Client: The target is the FAD assembly factor SdhE from Thorsellia: MTTHTNDNPLTPDQRARVKWACRRGMKELDLALMPFFDYEYDDLSYDEQVDFIRLLEHPDPDLFNWLMNKGLPQDEALQATIELIQNKNKQRGAVPYA

The starting nanobody, numbered sequentially along its chain, is: QVQLVESGGGLVQAGGSLRLSCAASGRTSSVKAIGWFRQAQGKEREFVATIFSRTLFTYYTNSVKGRFTISRDDATNTVYLQMNSLKPEDTAIYYCAALVGFSGRGLDKQIFYDYWGQGTQVTVSS

Co-folded model of the target and the binder:
Amino acid sequence: MTTHTNDNPLTPDQRARVKWACRRGMKELDLALMPFFDYEYDDLSYDEQVDFIRLLEHPDPDLFNWLMNKGLPQDEALQATIELIQNKNKQRGAVPYA
Amino acid sequence: QVQLVESGGGLVQAGGSLRLSCAASGRTSSVKAIGWFRQAQGKEREFVATIFSRTLFTYYTNSVKGRFTISRDDATNTVYLQMNSLKPEDTAIYYCAALVGFSGRGLDKQIFYDYWGQGTQVTVSS
Repeated sequence: MTTHTNDNPLTPDQRARVKWACRRGMKELDLALMPFFDYEYDDLSYDEQVDFIRLLEHPDPDLFNWLMNKGLPQDEALQATIELIQNKNKQRGAVPYA
Repeated sequence: QVQLVESGGGLVQAGGSLRLSCAASGRTSSVKAIGWFRQAQGKEREFVATIFSRTLFTYYTNSVKGRFTISRDDATNTVYLQMNSLKPEDTAIYYCAALVGFSGRGLDKQIFYDYWGQGTQVTVSS
């Protein structure tokens, strides 16, 4: 029996690592990414979850530009992920990670 | 611009273990994931496992879950595939591949991996 599969849900170690990857040290990014992970990630489909994790692999300038509407990723699924983050964050409002 | 070199292949009896290494060099900062694929004689290359560079997210094909573990050492730019409980069906040339673009959800599709090693043979005798 495996305890280290990348099938959802994430293991506790994987979850801690993904959460670590959400903290970029830049206020705009931290406010967009950390609450989204904490409040929305578990309710996403598997494909949406993997798309979010793929997004986190990108450098801060790309993430900032996409989340601040200063460009779009070429990948349509990542474009949808950006929109999902923005929509969920707007609906939820301010949370403790600010 | 990324070079990949596999090592650690060989001949092993069923039930045995091997650890494959994939050493990456060149412009490795652009690499978002390193994966392993394998190709048995007369078959198409098939996905085995991948690991992401920042999140260390891992994904495995079903036939290797619980037996294979992919891991990464950032200090040496090396990805490992620990293969336990090997079966004759695992016999193949194993290739590592680097994903730079993330141009889709195709973590398990070879077409999305941009750079490839030359492969290392793994032979599992019954």

Consultant: Every structure and outcome here is a computational prediction, assessed at the interface rather than measured.

Client: Step 1 changes the binder's V to T at position 31 in CDR1 and Y to V at position 59 in CDR2. V31 has no stable contact, while Y59 rests against target N6. What happens?

Consultant: The result is a better predicted binder and becomes the baseline. Neither new residue holds a steady contact, so the interface offers no clear explanation.

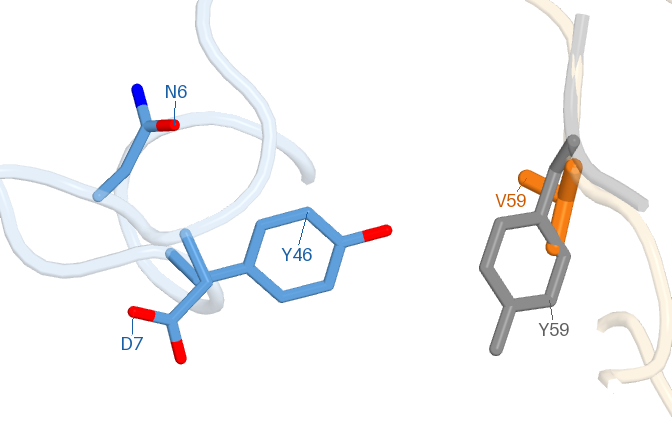
Y to V at position 59 is shown near target N6, D7 and Y46, with the old side chain gray, the new one orange and target residues blue. Each close-up shows one of several predicted models, with close polar atoms joined by dashes; the discussion ignores those that don't recur across predictions.

Client: Step 2 makes F to R at position 57 in CDR2, plus F to V at position 102 and S to P at position 103 in CDR3. On the target, F57 covers L10, V50 and I53, F102 meets R54, E57 and H58, and S103 grazes D75.

Consultant: Predicted affinity is far lower, with no reliable placement of the binder. Losing both aromatic rings may weaken the packing, and proline could distort the loop, but their effects cannot be separated.

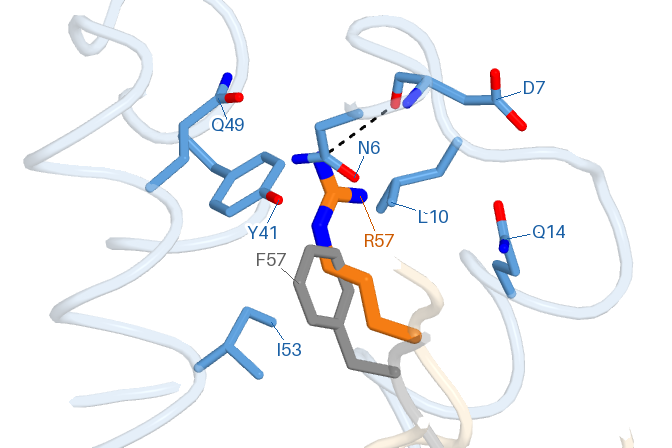
F to R at position 57 is shown near target L10, Q14 and I53.

Client: Step 3 tries T to F at position 55 in CDR2 and G to A at position 104 in CDR3. T55 lies against target I53 and L56 and hydrogen-bonds to E57; G104 makes backbone hydrogen bonds to target R54 and D75.

Consultant: This is predicted to diminish binding greatly, and no convincing complex emerges. Phenylalanine removes a hydroxyl and may crowd the site, while alanine could restrict the loop.

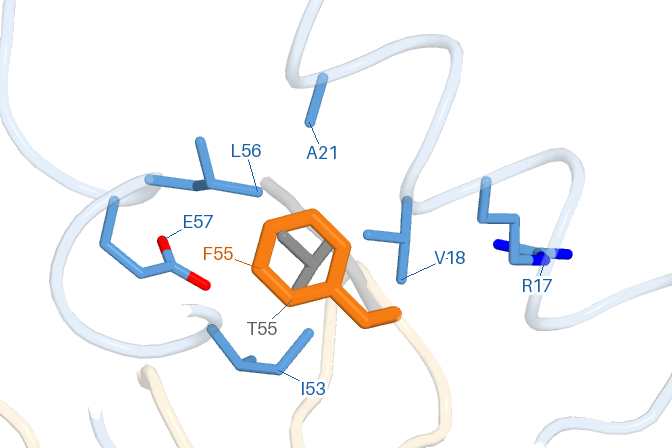
T to F at position 55 is shown near target I53, L56 and E57.

Client: Step 4 makes K to E at position 32 in CDR1 and R to F at position 105 in CDR3. K32 leans on target E57 and H58; R105 forms salt bridges with target D47 and D51, close to the like-charged target R54.

Consultant: By the model, it is much less likely to bind, and its position is uncertain. Both mutations remove positive charge beside target acids, which plausibly costs attraction.

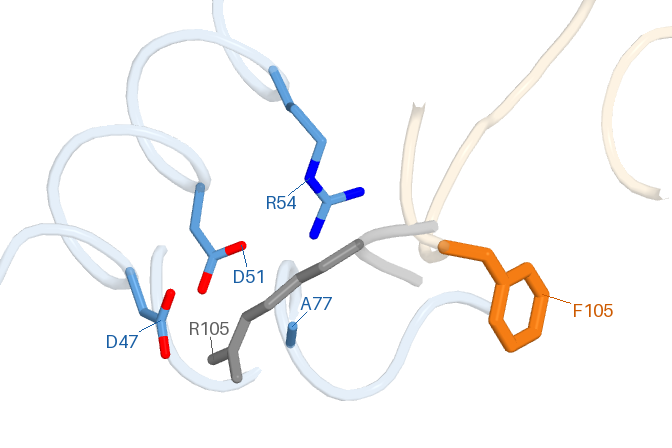
R to F at position 105 is overlaid on the earlier pose, near target D47, D51 and R54.

Client: Step 5 combines S to R at position 53 in CDR2, F to S at position 102 and R to F at position 105. S53 has a backbone hydrogen bond to target E57, F102 covers the target's H58 patch, and R105 supplies those salt bridges.

Consultant: It is a far poorer predicted binder. R53 keeps the backbone bond, S102 hydrogen-bonds to target H58, and F105 touches target D47. These probably cannot replace the salt bridges and F102's broader packing.

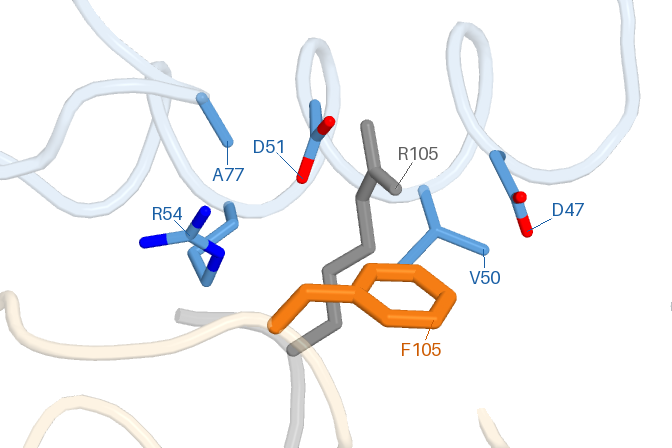
R to F at position 105 is shown near target D47, V50 and D51.

Client: Step 6 brings T to I at position 55, L to N at position 56 and F to Y at position 102. T55 bonds to target E57, binder L56 rests on target R17, and F102 meets target R54, E57 and H58.

Consultant: The combination is predicted to be very damaging, leaving no trustworthy pose. Isoleucine lacks threonine's hydrogen-bonding hydroxyl, though either other mutation could contribute.

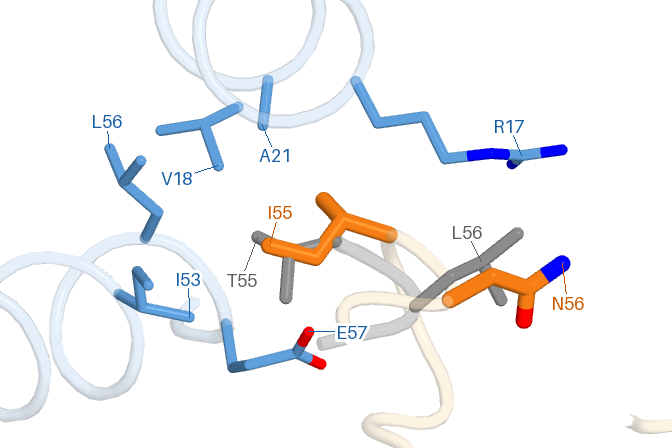
T to I at position 55 and L to N at position 56 are shown near target R17, I53 and E57.

Client: Step 7 is a reversal, V to Y at position 59. The valine has no lasting contact. Does it matter?

Consultant: Predicted affinity is about unchanged, so the baseline keeps valine. Y59 only brushes target N8 and Y46. This hints that T31 contributes to the gain in step 1, for reasons the contacts do not reveal.

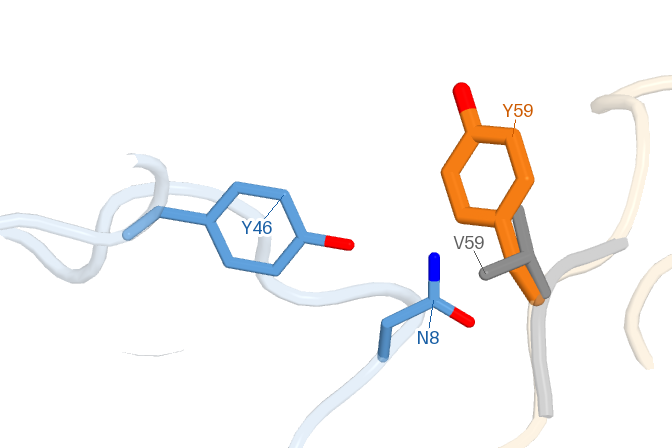
V to Y at position 59 is shown near target N8 and Y46.

Client: Step 8 makes L to T at position 56, G to R at position 104 and R to L at position 105. On the target, the leucine touches R17, the glycine bonds to R54 and D75, and the arginine pairs with D47 and D51.

Consultant: Predicted affinity is much lower, and the model cannot place the binder reliably. Leucine cannot form salt bridges, and an arginine one position earlier may be repelled by target R54.

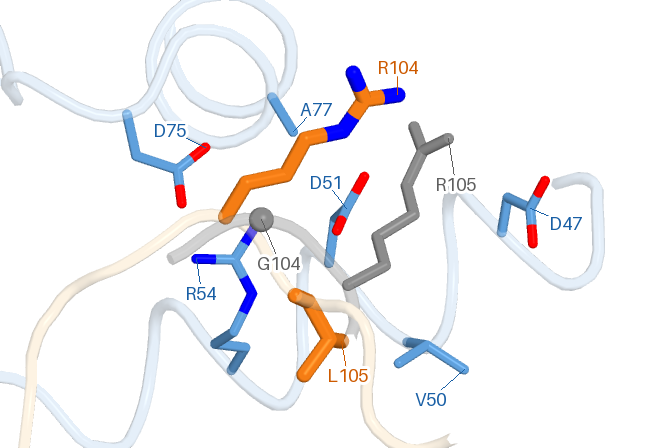
G to R at position 104 and R to L at position 105 are shown near target D47, D51, R54 and D75.

Client: Step 9 is G to Q at position 104 alone, where the backbone bonds to target R54 and D75.

Consultant: That gives a poorer predicted binder. Q104 keeps the bond to D75 but loses the one to R54, perhaps because a long side chain displaces the backbone.

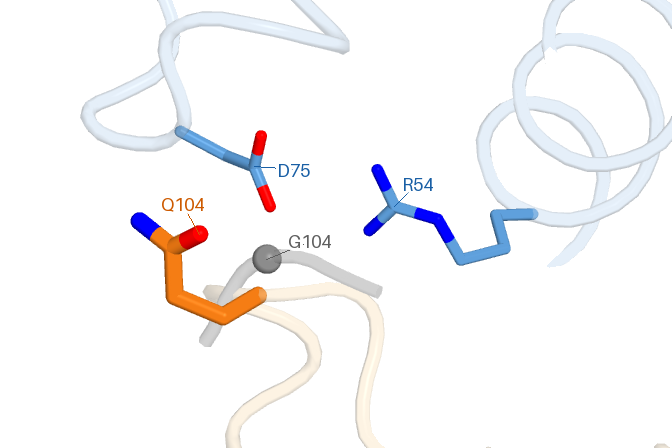
G to Q at position 104 is shown near target R54 and D75.

Client: Step 10 makes S to N at position 53, T to Y at position 55 and L to Q at position 56. The serine and threonine bond to target E57, and the leucine lies on target R17.

Consultant: By the model, binding is far less likely. The pose shifts: Y55 reaches target W20 and A21 while keeping its backbone bond, but N53 and Q56 hardly reach their partners. Binder K32 also leaves target E57 and H58. The larger residues may not fit the original arrangement.

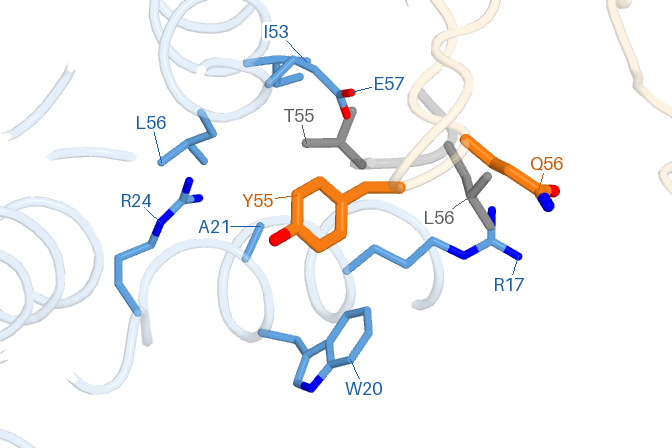
T to Y at position 55 and L to Q at position 56 are shown near target R17, W20, A21 and E57.

Client: Step 11 is just R to K at position 105, the partner of target D47 and D51. How does lysine compare?

Consultant: It is predicted to diminish binding. K105 holds no steady contact, although F102 gains a backbone bond to target R54. Charge alone seems insufficient; arginine's longer reach and broad guanidinium group probably span the acids better.

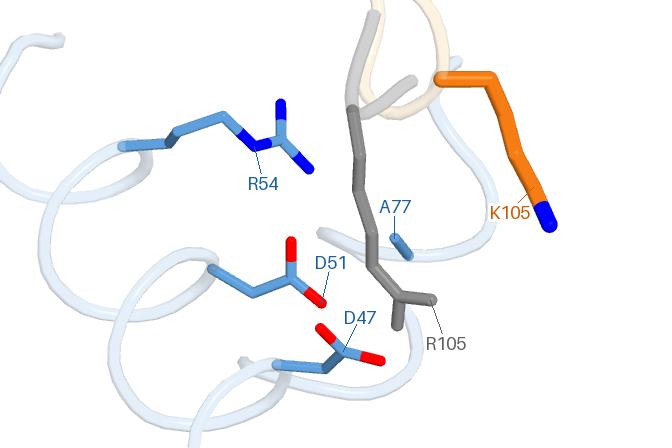
R to K at position 105 is shown near target D47, D51 and R54.

Client: Step 12 makes F to Y at position 102, S to A at position 103 and R to E at position 105. On the target, F102 covers R54, E57 and H58, S103 skims D75, and R105 bridges D47 and D51.

Consultant: Predicted affinity is lower. In a shifted pose, Y102 contacts target H58, W66 and L78 and bonds to Q74 and D75, while A103 makes backbone bonds to target R54 and H58. E105 takes over G104's backbone bond to target D75, bringing like charges together. The new contacts apparently fall short of the old arrangement.

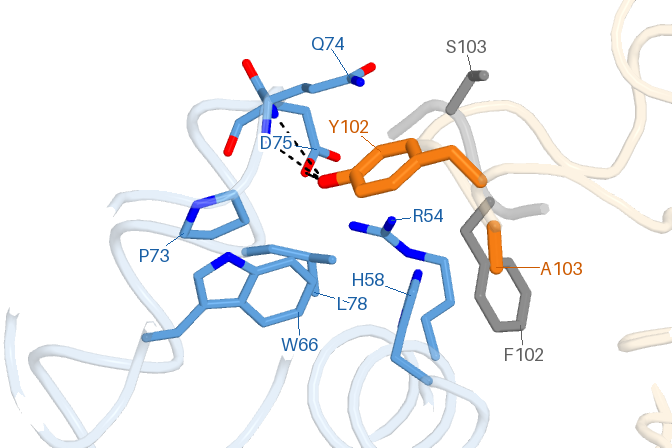
F to Y at position 102 and S to A at position 103 are shown near target H58, W66 and D75, with the old binder overlaid on the new pose.

Client: Step 13 uses only F to Y at position 102 and S to A at position 103, starting from those same contacts.

Consultant: This is a far poorer predicted binder than the baseline. The pose again moves, with Y102 against target H58, D75 and L78, A103 bonded to target R54, and G104 losing its bond to target D75. The pair is thus disruptive even with R105 present. The contacts do not explain why adding E105 softens the loss.

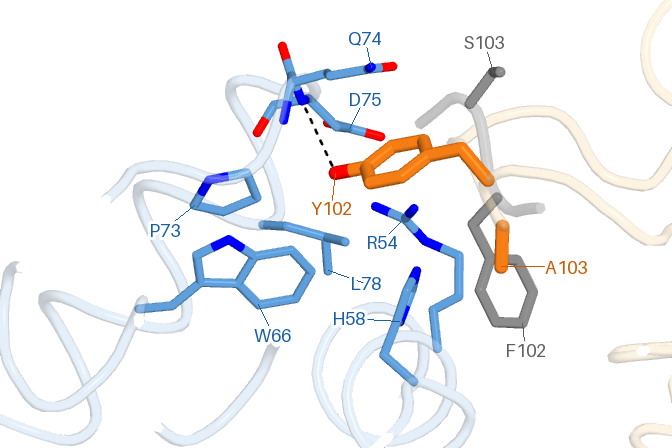
F to Y at position 102 and S to A at position 103 are shown near target R54, H58 and L78, with the old binder overlaid on the new pose.

Client: Step 14 is L to F at position 107 in CDR3. The leucine lightly touches target V50.

Consultant: This is predicted to boost binding, and F107 joins the baseline. It lies against target V50 and R54. The broad ring probably fills space that leucine leaves open, and aromatic faces suit both valine and arginine neighbours.

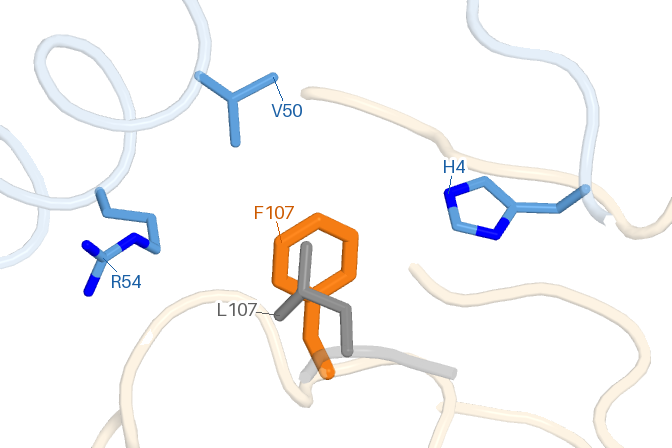
L to F at position 107 is shown near target H4, V50 and R54.

Client: Step 15 makes I to V at position 34 in CDR1, V to Y at position 59 and G to S at position 104. I34 has no stable contact, V59 now touches target H4, and G104 bonds to target R54 and D75.

Consultant: The set is predicted to be tolerated, with no clear gain, so the baseline stays. V34 remains out of contact, Y59 meets target H4 and N8, and S104 preserves both backbone bonds. Binder Y60 gains a backbone bond to target N8, possibly offset by R105 losing target D47.

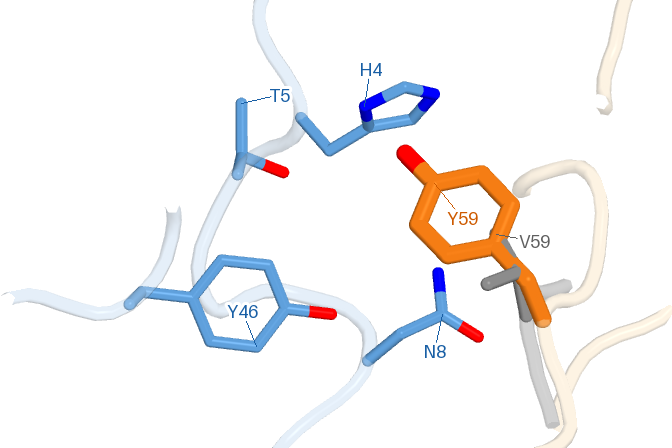
V to Y at position 59 is shown near target H4, T5 and N8.

Client: Step 16 pairs T to M at position 58 in CDR2 with F to V at position 102. T58 hydrogen-bonds to target D7; F102 sits against target R54, E57 and H58.

Consultant: Predicted affinity is far lower. M58 merely grazes target Q14, V102 has no steady contact, and F107 loses target R54, though S103 gains a backbone bond there. Valine is probably too short to replace the ring, and the lost threonine bond may also matter.

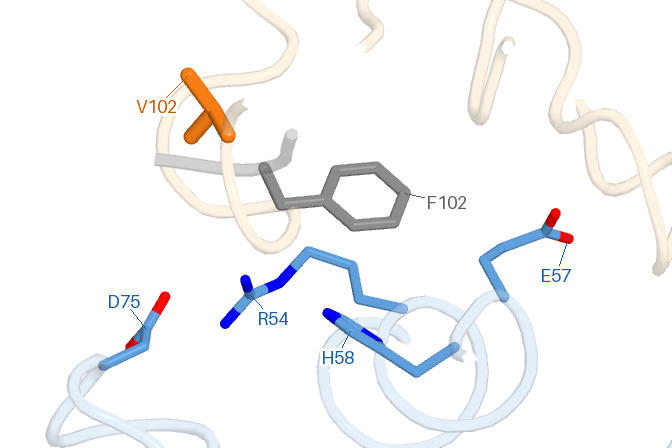
F to V at position 102 is shown near target R54, E57 and H58.

Client: Step 17 makes F to Y at position 52 in CDR2, F to L at position 102 and R to Y at position 105. On the target, both phenylalanines contact R54 and E57, F52 also meets I53, and R105 pairs with D47 and D51.

Consultant: This is predicted to be severely damaging, with no dependable pose. Lost salt bridges and disturbed aromatic packing are both plausible causes.

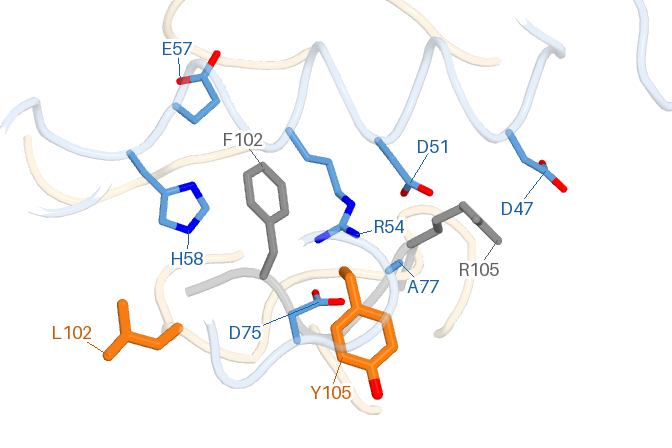
R to Y at position 105 and F to L at position 102 are shown near target D47, D51, R54 and H58.

Client: Step 18 makes S to N at position 53, R to L at position 105 and F to P at position 107. On the target, S53 bonds to E57, R105 bridges D47 and D51, and F107 covers V50 and R54.

Consultant: By the model, it is much less likely to bind. N53 only brushes target E57, L105 skims target R54, and P107 retains just target V50. T55 also loses a hydrogen bond to target E57. Despite some new contacts elsewhere, both loops seem to lose their grip.

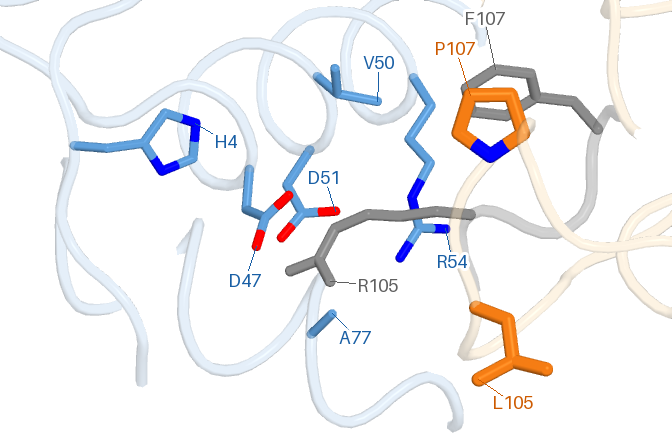
R to L at position 105 and F to P at position 107 are shown near target D47, V50, D51 and R54.

Client: Step 19 combines V to Y at position 59, G to I at position 101 in CDR3 and G to S at position 104. V59 touches target H4, G101 has no stable contact, and G104 bonds to target R54 and D75.

Consultant: The set is predicted to be advantageous and becomes the baseline. Y59 meets target H4 and N8, I101 grazes target Q74, and S104 keeps both backbone bonds. In the binder's framework, Y60 bonds to target N8 and K65 to target D7. Comparison with step 15 suggests that I101 helps, perhaps by shaping the loop, but position 34 differs too.

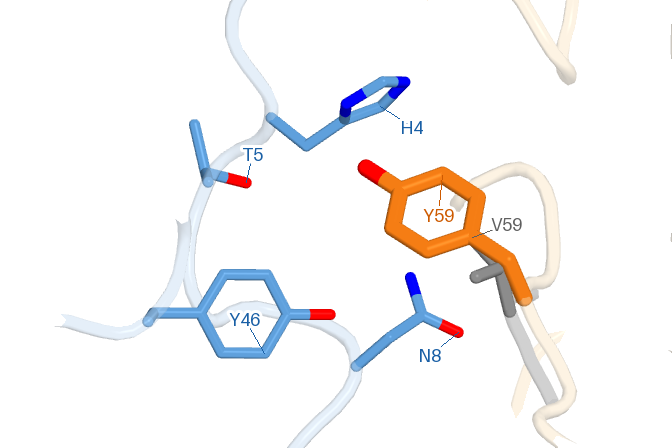
V to Y at position 59 is shown near target H4, N8 and Y46.

Client: Which design comes out best overall?

Consultant: This baseline, carrying T31, I101, S104 and F107, with Y59 restored. It is a far better predicted binder than the start, and its interface is modelled with confidence: QVQLVESGGGLVQAGGSLRLSCAASGRTSSTKAIGWFRQAQGKEREFVATIFSRTLFTYYTNSVKGRFTISRDDATNTVYLQMNSLKPEDTAIYYCAALVIFSSRGFDKQIFYDYWGQGTQVTVSS

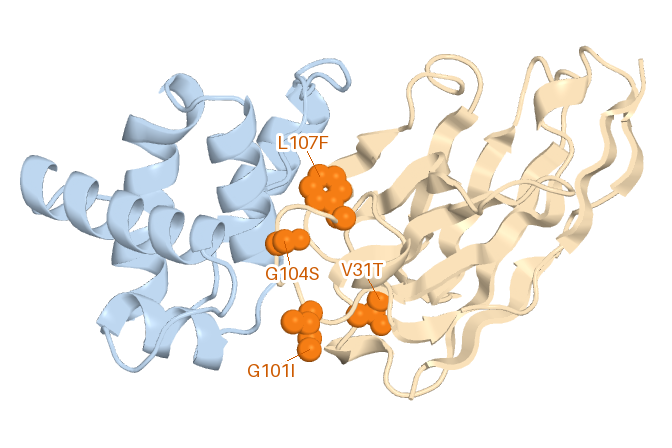
The final complex is shown with the target pale blue, the binder pale orange and side chains that differ from the start as orange spheres.

Client: What does this target want from a binder?

Consultant: The predictions favor aromatic packing along the target stretch from V50 to H58, supplied by binder F52, F57, F102 and F107, although only F107 is tested in isolation. They favor small polar residues at binder positions 53 and 55, bonded to target E57 with K32 alongside, and arginine at 105 to reach target D47 and D51. Position 104 suits glycine or serine, which preserve the backbone bonds to target R54 and D75. Binder Y59, Y60 and K65 add contacts with the target's N-terminal loop, where position 59 also accepts valine.

The predictions argue against long side chains at 104 and even lysine at 105. Every combination that enlarges 53 or 55, or replaces F102, also lowers predicted affinity, though those mutations never appear alone. Overall, they favor preserving the central contacts and adding packing where a side chain only just reaches the target.